User: The target is Maturase K from Rotaria magnacalcarata, possibly just one domain: MNRILEFCLVRILPLLGHTPQQLLQVLLSPNFYPIGIQVRTGDTNIRGDNPKSWFKFVTGKKSLLPSFEYFFACARDIVDGNQTFLTNTKQVSIAFLISDTTRLRRAALLRWKLPSSCIQSFGNTCRNHEHGLPVIANSNPVLHVAYTSEQLLALRMAMFDIFLFSLCEQHVISAESGFGSIGVFAALKQRNIYSLSTLNKRSCRGRNQHISLVASSYQWSGIR

The starting design is a 64-residue minibinder: MNLLERLLSLMIKYFELFSAGAKSPESKETLRKYQKEFEELRKEFKAHYTPEGIEQLLKDFRER

Structure prediction before any mutation:
Amino acid sequence: MNRILEFCLVRILPLLGHTPQQLLQVLLSPNFYPIGIQVRTGDTNIRGDNPKSWFKFVTGKKSLLPSFEYFFACARDIVDGNQTFLTNTKQVSIAFLISDTTRLRRAALLRWKLPSSCIQSFGNTCRNHEHGLPVIANSNPVLHVAYTSEQLLALRMAMFDIFLFSLCEQHVISAESGFGSIGVFAALKQRNIYSLSTLNKRSCRGRNQHISLVASSYQWSGIR
Amino acid sequence: MNLLERLLSLMIKYFELFSAGAKSPESKETLRKYQKEFEELRKEFKAHYTPEGIEQLLKDFRER
Repeated sequence: MNRILEFCLVRILPLLGHTPQQLLQVLLSPNFYPIGIQVRTGDTNIRGDNPKSWFKFVTGKKSLLPSFEYFFACARDIVDGNQTFLTNTKQVSIAFLISDTTRLRRAALLRWKLPSSCIQSFGNTCRNHEHGLPVIANSNPVLHVAYTSEQLLALRMAMFDIFLFSLCEQHVISAESGFGSIGVFAALKQRNIYSLSTLNKRSCRGRNQHISLVASSYQWSGIR
Repeated sequence: MNLLERLLSLMIKYFELFSAGAKSPESKETLRKYQKEFEELRKEFKAHYTPEGIEQLLKDFRER
């Protein structure tokens, strides 16, 4: 086997996300306090988001994370505002990330990935090892519709992502998002929804965010 | 009807009403009612957390 390919398969592929089993182990466990983060990076970034261009991410050093870090800062503000509750309930805070680009998902995972040992113990062994807000994200590729069998796969993956996002206790979403399926799941809650845009980078610490739950853009790519 | 089916059914009802442009006060109140039902059902769903339950949940999801 090519040594470079083996290095990529052994060292890099585990950083692409989490399996459905791992996601459910975290999101269903009472030991975790999950914050859902949905980031729409925009059409320009989507057009440049090629899974086969992983070499650019490793060698090119161009990351989307600085431009969208304020979503993660908001989630950290929410955790800071709930420290007494989280201490009393003995919960480990984590972020479940959904993004329209693999570039942002990969960058967040490279920096903050929740360790597999923490997941395997259902949070019991990781409370002393965690700093900041670790991230989990689905390993599945960005969905697109091409054929009938792919449409069914796309619908199942979208329903699964929507279901997972709904399991989170608090939500930070893109205000400019046309990804309506995720926004609708955030809307199934009455509160604890934080909508962010480049025009509204307000602090998320301890304040009610009254979000207009406009019915626009309930389209998920390939669903509606 | 198991908990996953109940949750998915509620999600579908919400999507249908919301997609129809639920603009009347009655429709908006119905959406708020679904939100409350969803929160209670989600809590019940999390209470069934077990390793065996996760495997069955994944199987049920793949079969849909």

Where does it sit?

Reply: Its three helices cover a largely hydrophobic surface. Helix 1 meets target Met159, Ile162, Phe163 and Leu188. Helix 2 runs from target Leu188 past Leu167 and Glu169 to Leu28, and helix 3 lies against target Leu24 and Phe160. All structures and binding outcomes here are predictions, with no experimental measurements behind them.

User: What does Leu7Phe/Met11Tyr do in binder helix 1?

Reply: Computed binding goes up, and this candidate becomes the reference, the design to beat. Phe7 keeps leucine's contact with target Phe163, plausibly adding aromatic packing. Position 11 stays on target Ile162 but trades Met159 for Phe185. This comparison cannot separate the two mutations.

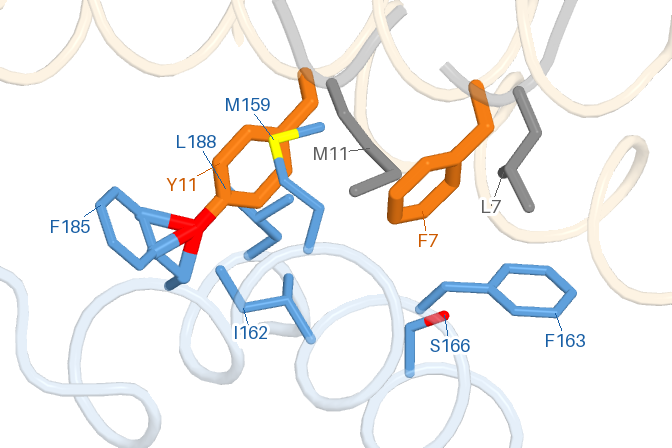
Leu7Phe/Met11Tyr near target Ile162, Phe163 and Phe185, with old side chains gray, new ones orange and target residues blue. The close-ups each come from a single predicted structure, whose polar contacts are dashed; the text follows the consensus of the predictions, so the two can differ.

User: And Tyr11Val/Phe18Asn/Tyr49Ile?

Reply: That is a large predicted loss. Val11 gives up target Ile162 and Phe185 and only grazes Ala186, while position 18 gains just faint contacts. In helix 2, Ile49 keeps target Leu28 but exchanges Pro30 for Gln25. The smaller side chains may leave hydrophobic surface uncovered.

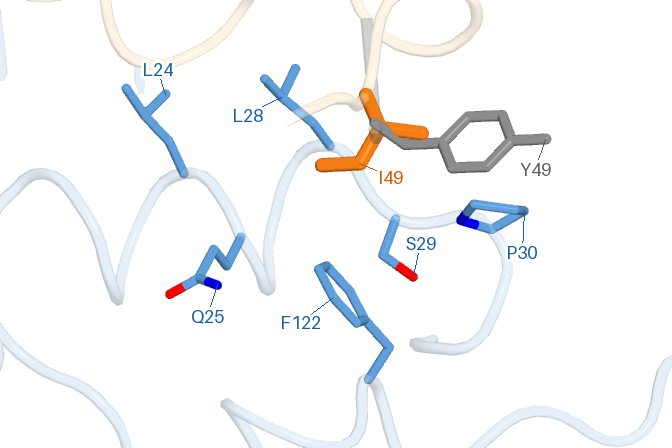
Tyr49Ile beside target Gln25, Leu28 and Pro30.

User: What about reverting position 11 with Tyr11Met?

Reply: It is a better predicted binder and the new reference. Met11 reaches target Ser181, Val184 and Leu188 as well as Ile162 and Phe185, so a flexible, nonpolar chain seems to fit better than a rigid ring. Only Leu7Phe now differs from the start, which credits it with the gain so far.

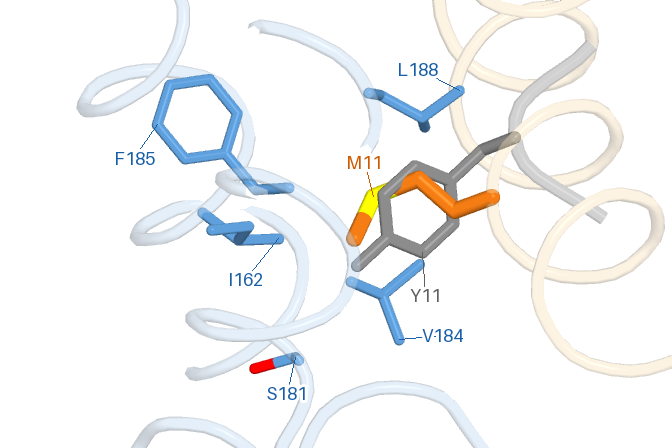
Tyr11Met among target Ile162, Val184, Phe185 and Leu188.

User: How does Met11Pro/Tyr49Leu/Ile54Leu fare?

Reply: Computed binding goes down sharply, and the binder cannot be placed reliably. In the reference, Tyr49 rests on target Leu28, Pro30 and Phe122 and hydrogen-bonds to Ser29, while Ile54 in helix 3 meets target Leu24 and Gln25. Leucine cannot make that hydrogen bond, and proline may disrupt helix 1, but neither cause is isolated.

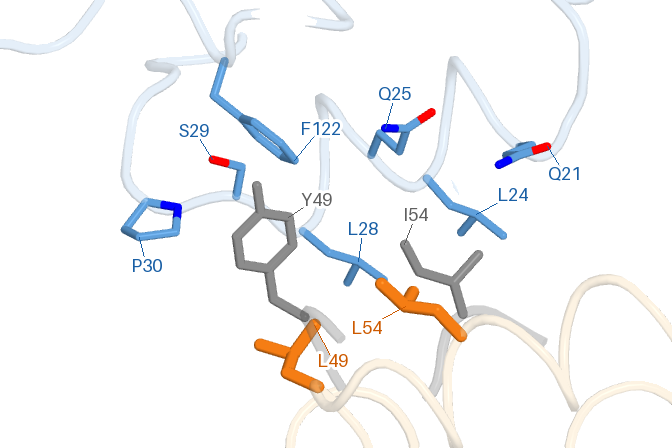
Tyr49Leu and Ile54Leu near target Leu24, Gln25 and Leu28.

User: What happens with Leu10Glu/Gln35Ile?

Reply: It is computed to be strongly unfavorable, with no dependable bound arrangement. Gln35 in helix 2 hydrogen-bonds to the backbone of target Ala187, which isoleucine's side chain cannot do. Leu10 has no consistent target contact, so a charge there might instead disturb the binder's fold.

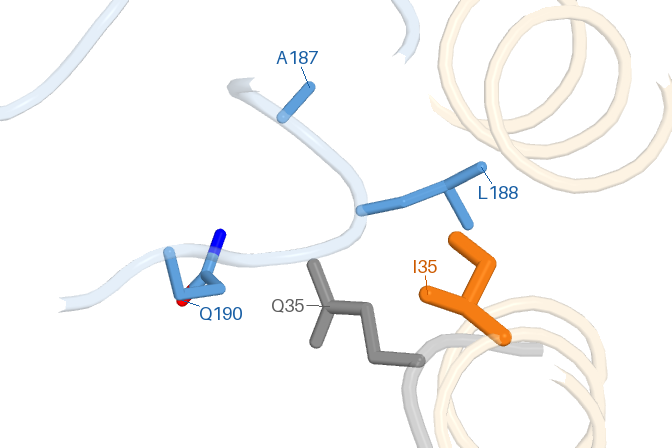
Gln35Ile, overlaid on the reference pose, near target Ala187, Leu188 and Gln190.

User: And Tyr34Gln/Gln35Lys?

Reply: This candidate is a much poorer predicted binder, and it sits differently. Position 34, which only brushes target Leu188 in the reference, now meets Leu152 and hydrogen-bonds to Arg156. Lys35 loses glutamine's contacts with target Ala187, Leu188 and Gln190. The new contacts apparently do not compensate.

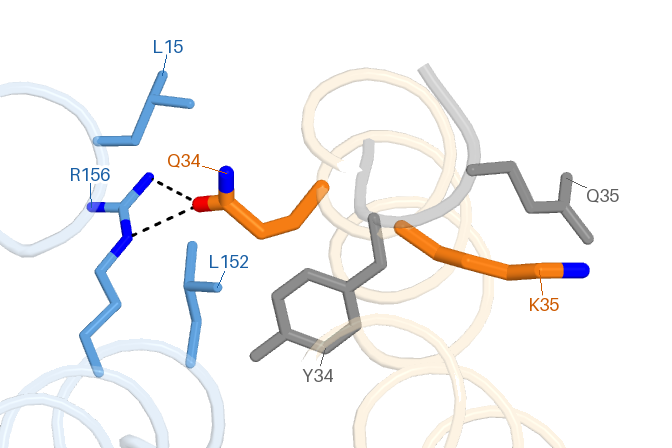
Tyr34Gln/Gln35Lys near target Leu152 and Arg156, with the old binder overlaid on the new pose.

User: What does Met11His do?

Reply: It brings a large predicted loss. Of methionine's target partners, His11 retains only Leu188, and binder Leu8, Tyr14 and Gln35 also lose contacts. A polar ring probably suits this greasy patch poorly.

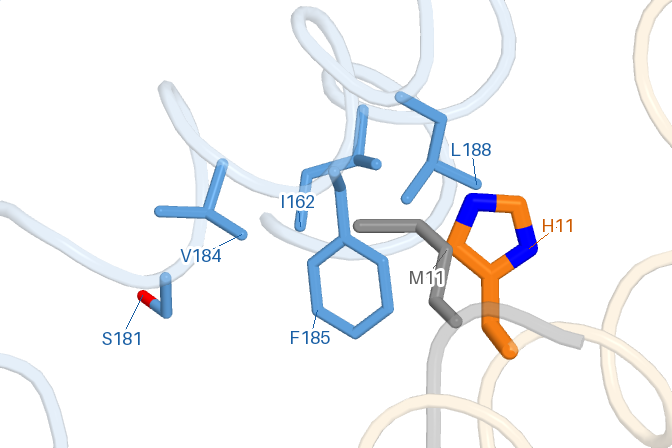
Met11His among target Ile162, Phe185 and Leu188.

User: How about Arg62Glu in helix 3?

Reply: Computed binding is about unchanged, so the reference stays. Neither side chain engages the target steadily, which may explain why reversing the charge is tolerated. Binder Tyr49 loses its hydrogen bond to target Ser29 at no evident cost.

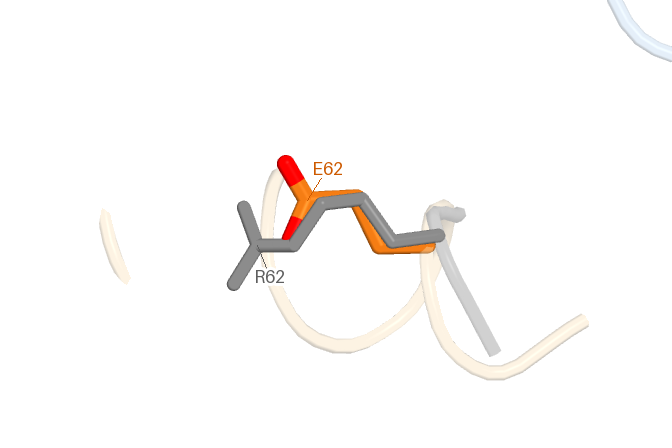
Arg62Glu, with no target residue close enough to draw.

User: And Leu10Ile/Phe18Leu?

Reply: The pair is computed to be unfavorable. Leu18 loses phenylalanine's contact with target Leu213, while position 10 stays off the interface. Binder Met11 also shifts from target Ser181 and Val184 toward Met159. Either mutation could be responsible.

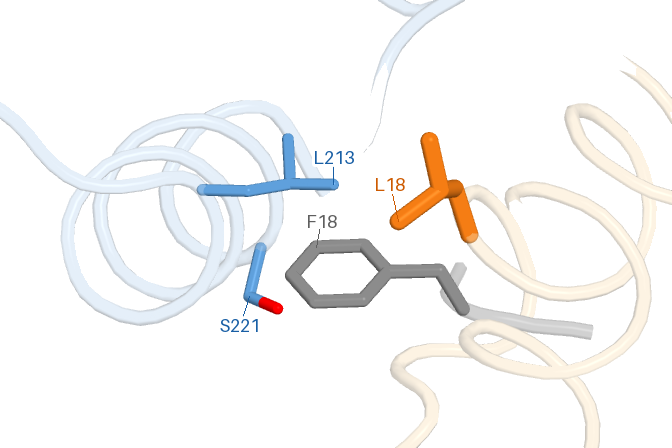
Phe18Leu near target Leu213 and Ser221.

User: What about Tyr49Met?

Reply: Computed binding falls steeply, and no convincing pose emerges. This single mutation shows that Tyr49 matters. Its broad ring against the target's Leu28 region probably counts for more than its hydrogen bond, which Arg62Glu loses harmlessly.

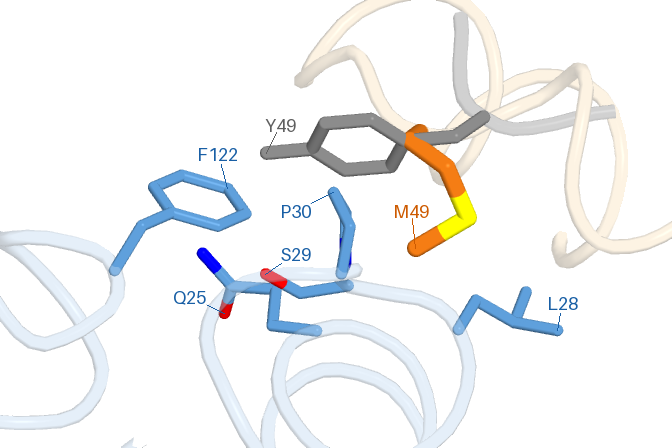
Tyr49Met beside target Leu28, Ser29, Pro30 and Phe122.

User: How does Lys46Arg in helix 2 compare?

Reply: It is a far poorer predicted binder. Arginine keeps the salt bridge to target Glu169 and the hydrogen bond to Leu167's backbone, but loses the packing against Leu167 and the bond to Leu27's backbone. Charge alone seems insufficient, and lysine's smaller tip may fit better.

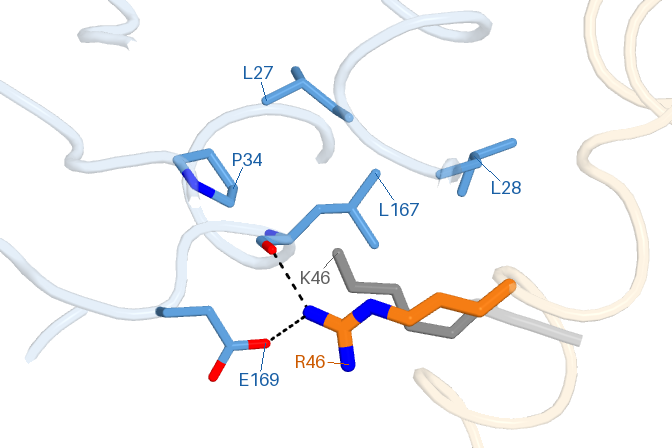
Lys46Arg near target Leu27, Leu167 and Glu169.

User: What comes of Leu8Ala/Tyr49Ser/Leu58Phe?

Reply: A large predicted loss, with the binder's placement uncertain. Alanine and serine shrink side chains that cover target Met159 and the Leu28 region, while phenylalanine may crowd Leu58's place against target Pro20, Gln21 and Leu24. Losing Tyr49 could be enough, judging by Tyr49Met.

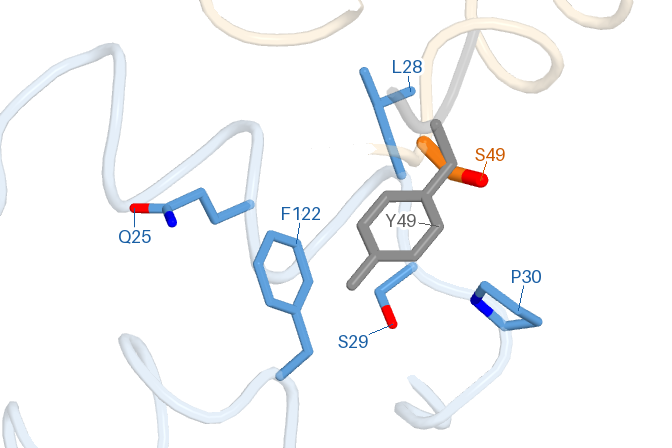
Tyr49Ser beside target Leu28, Ser29 and Pro30.

User: And Leu4Phe/Leu8Phe/Arg62Glu?

Reply: This is a predicted gain, and the candidate becomes the reference. In helix 1, Phe4 and Phe8 keep the leucines' respective target partners, Phe163 and Met159, while Glu62 only skims target Arg156. Since Arg62Glu alone changes little, the larger aromatic surfaces are the likelier cause, though neither is tested separately.

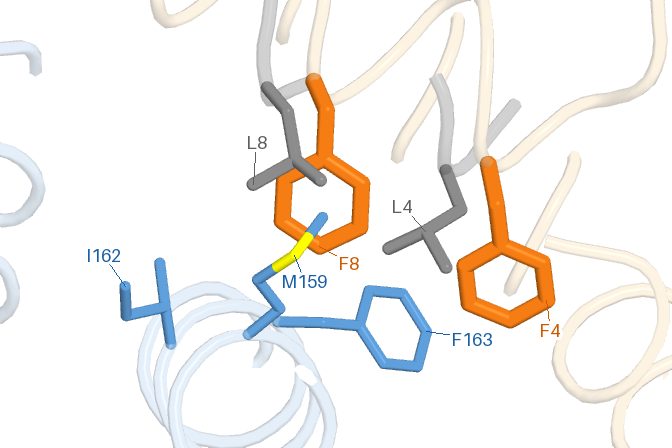
Leu4Phe and Leu8Phe near target Met159, Ile162 and Phe163.

User: What does Phe45Val do in helix 2?

Reply: Computed binding goes down. Val45 still touches target Phe163 and adds Leu167, so the contacts do not explain the loss. Valine's smaller size or weaker preference for helices might.

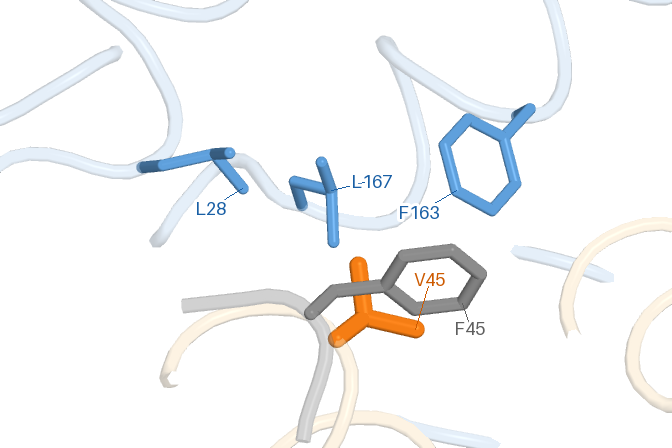
Phe45Val near target Leu28, Phe163 and Leu167.

User: How about Phe15Leu/Gln35Glu?

Reply: Predicted binding stays about level, and the reference is kept. Position 15 in helix 1 moves from target Val184 and Trp220 to Phe185. Glu35 hydrogen-bonds to target Gln190, replacing the bond that Gln35 makes to Leu188's backbone in this reference. The exchanges may roughly balance.

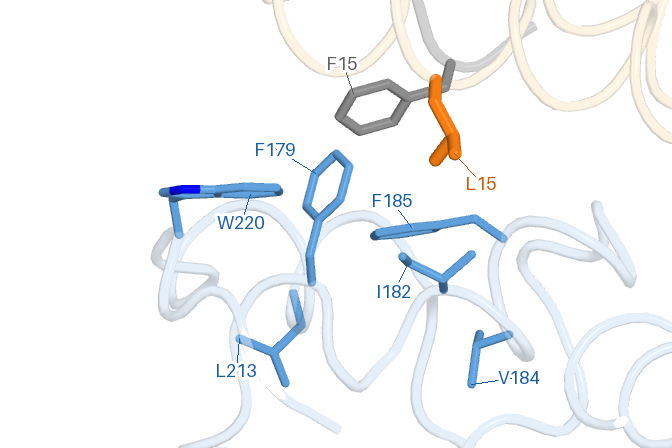
Phe15Leu among target Val184, Phe185 and Trp220.

User: And Phe18Leu by itself?

Reply: There is no clear predicted change, so it is not carried forward. The contact with target Leu213 disappears again and looks dispensable. That points toward Leu10Ile in the earlier pair's loss, although the reference has changed since.

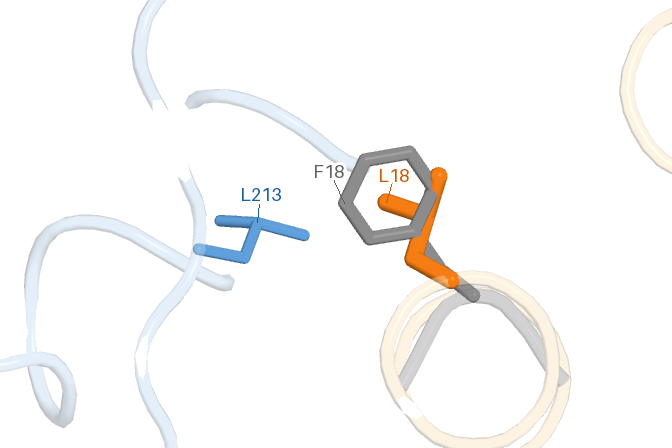
Phe18Leu beside target Leu213.

User: Which design comes out best overall?

Reply: The one carrying Leu4Phe/Leu7Phe/Leu8Phe/Arg62Glu, a far better predicted binder than the start, with a confidently modelled interface: MNLFERFFSLMIKYFELFSAGAKSPESKETLRKYQKEFEELRKEFKAHYTPEGIEQLLKDFEER

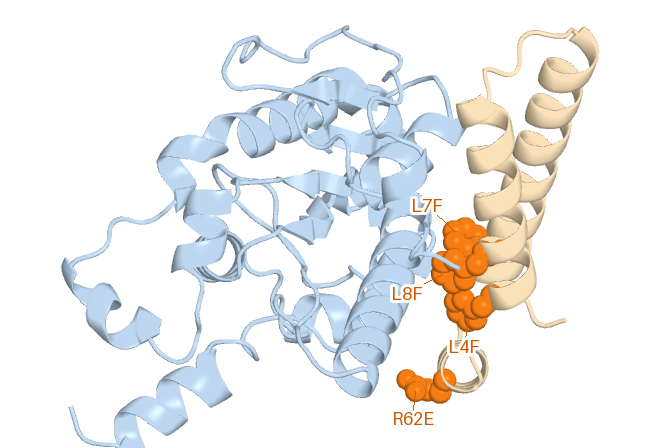
The final complex, with the target pale blue, the binder pale orange and side chains that differ from the start as orange spheres.

User: What does this target want from a binder?

Reply: The predictions favor broad hydrophobic coverage of target Met159 and Phe163, with phenylalanine at binder positions 7 and 45, and probably at 4 and 8. Flexible Met11 is preferred against target Ile162 and Phe185, aromatic Tyr49 against target Leu28, and Lys46 beside target Leu167 and Glu169. Binder Arg42 also pairs with Glu169, and Ile54 and Leu58 cover target Leu24, though their individual roles are untested. Position 35 appears to accept glutamine or glutamate, and positions 18 and 62 tolerate some change.

The predictions disfavor replacing Tyr49 with smaller, nonaromatic residues, and placing histidine or tyrosine at 11, valine at 45 or arginine at 46. Mutations at 10, proline or valine at 11, and isoleucine or lysine at 35 also look risky, but that evidence comes only from combined mutations.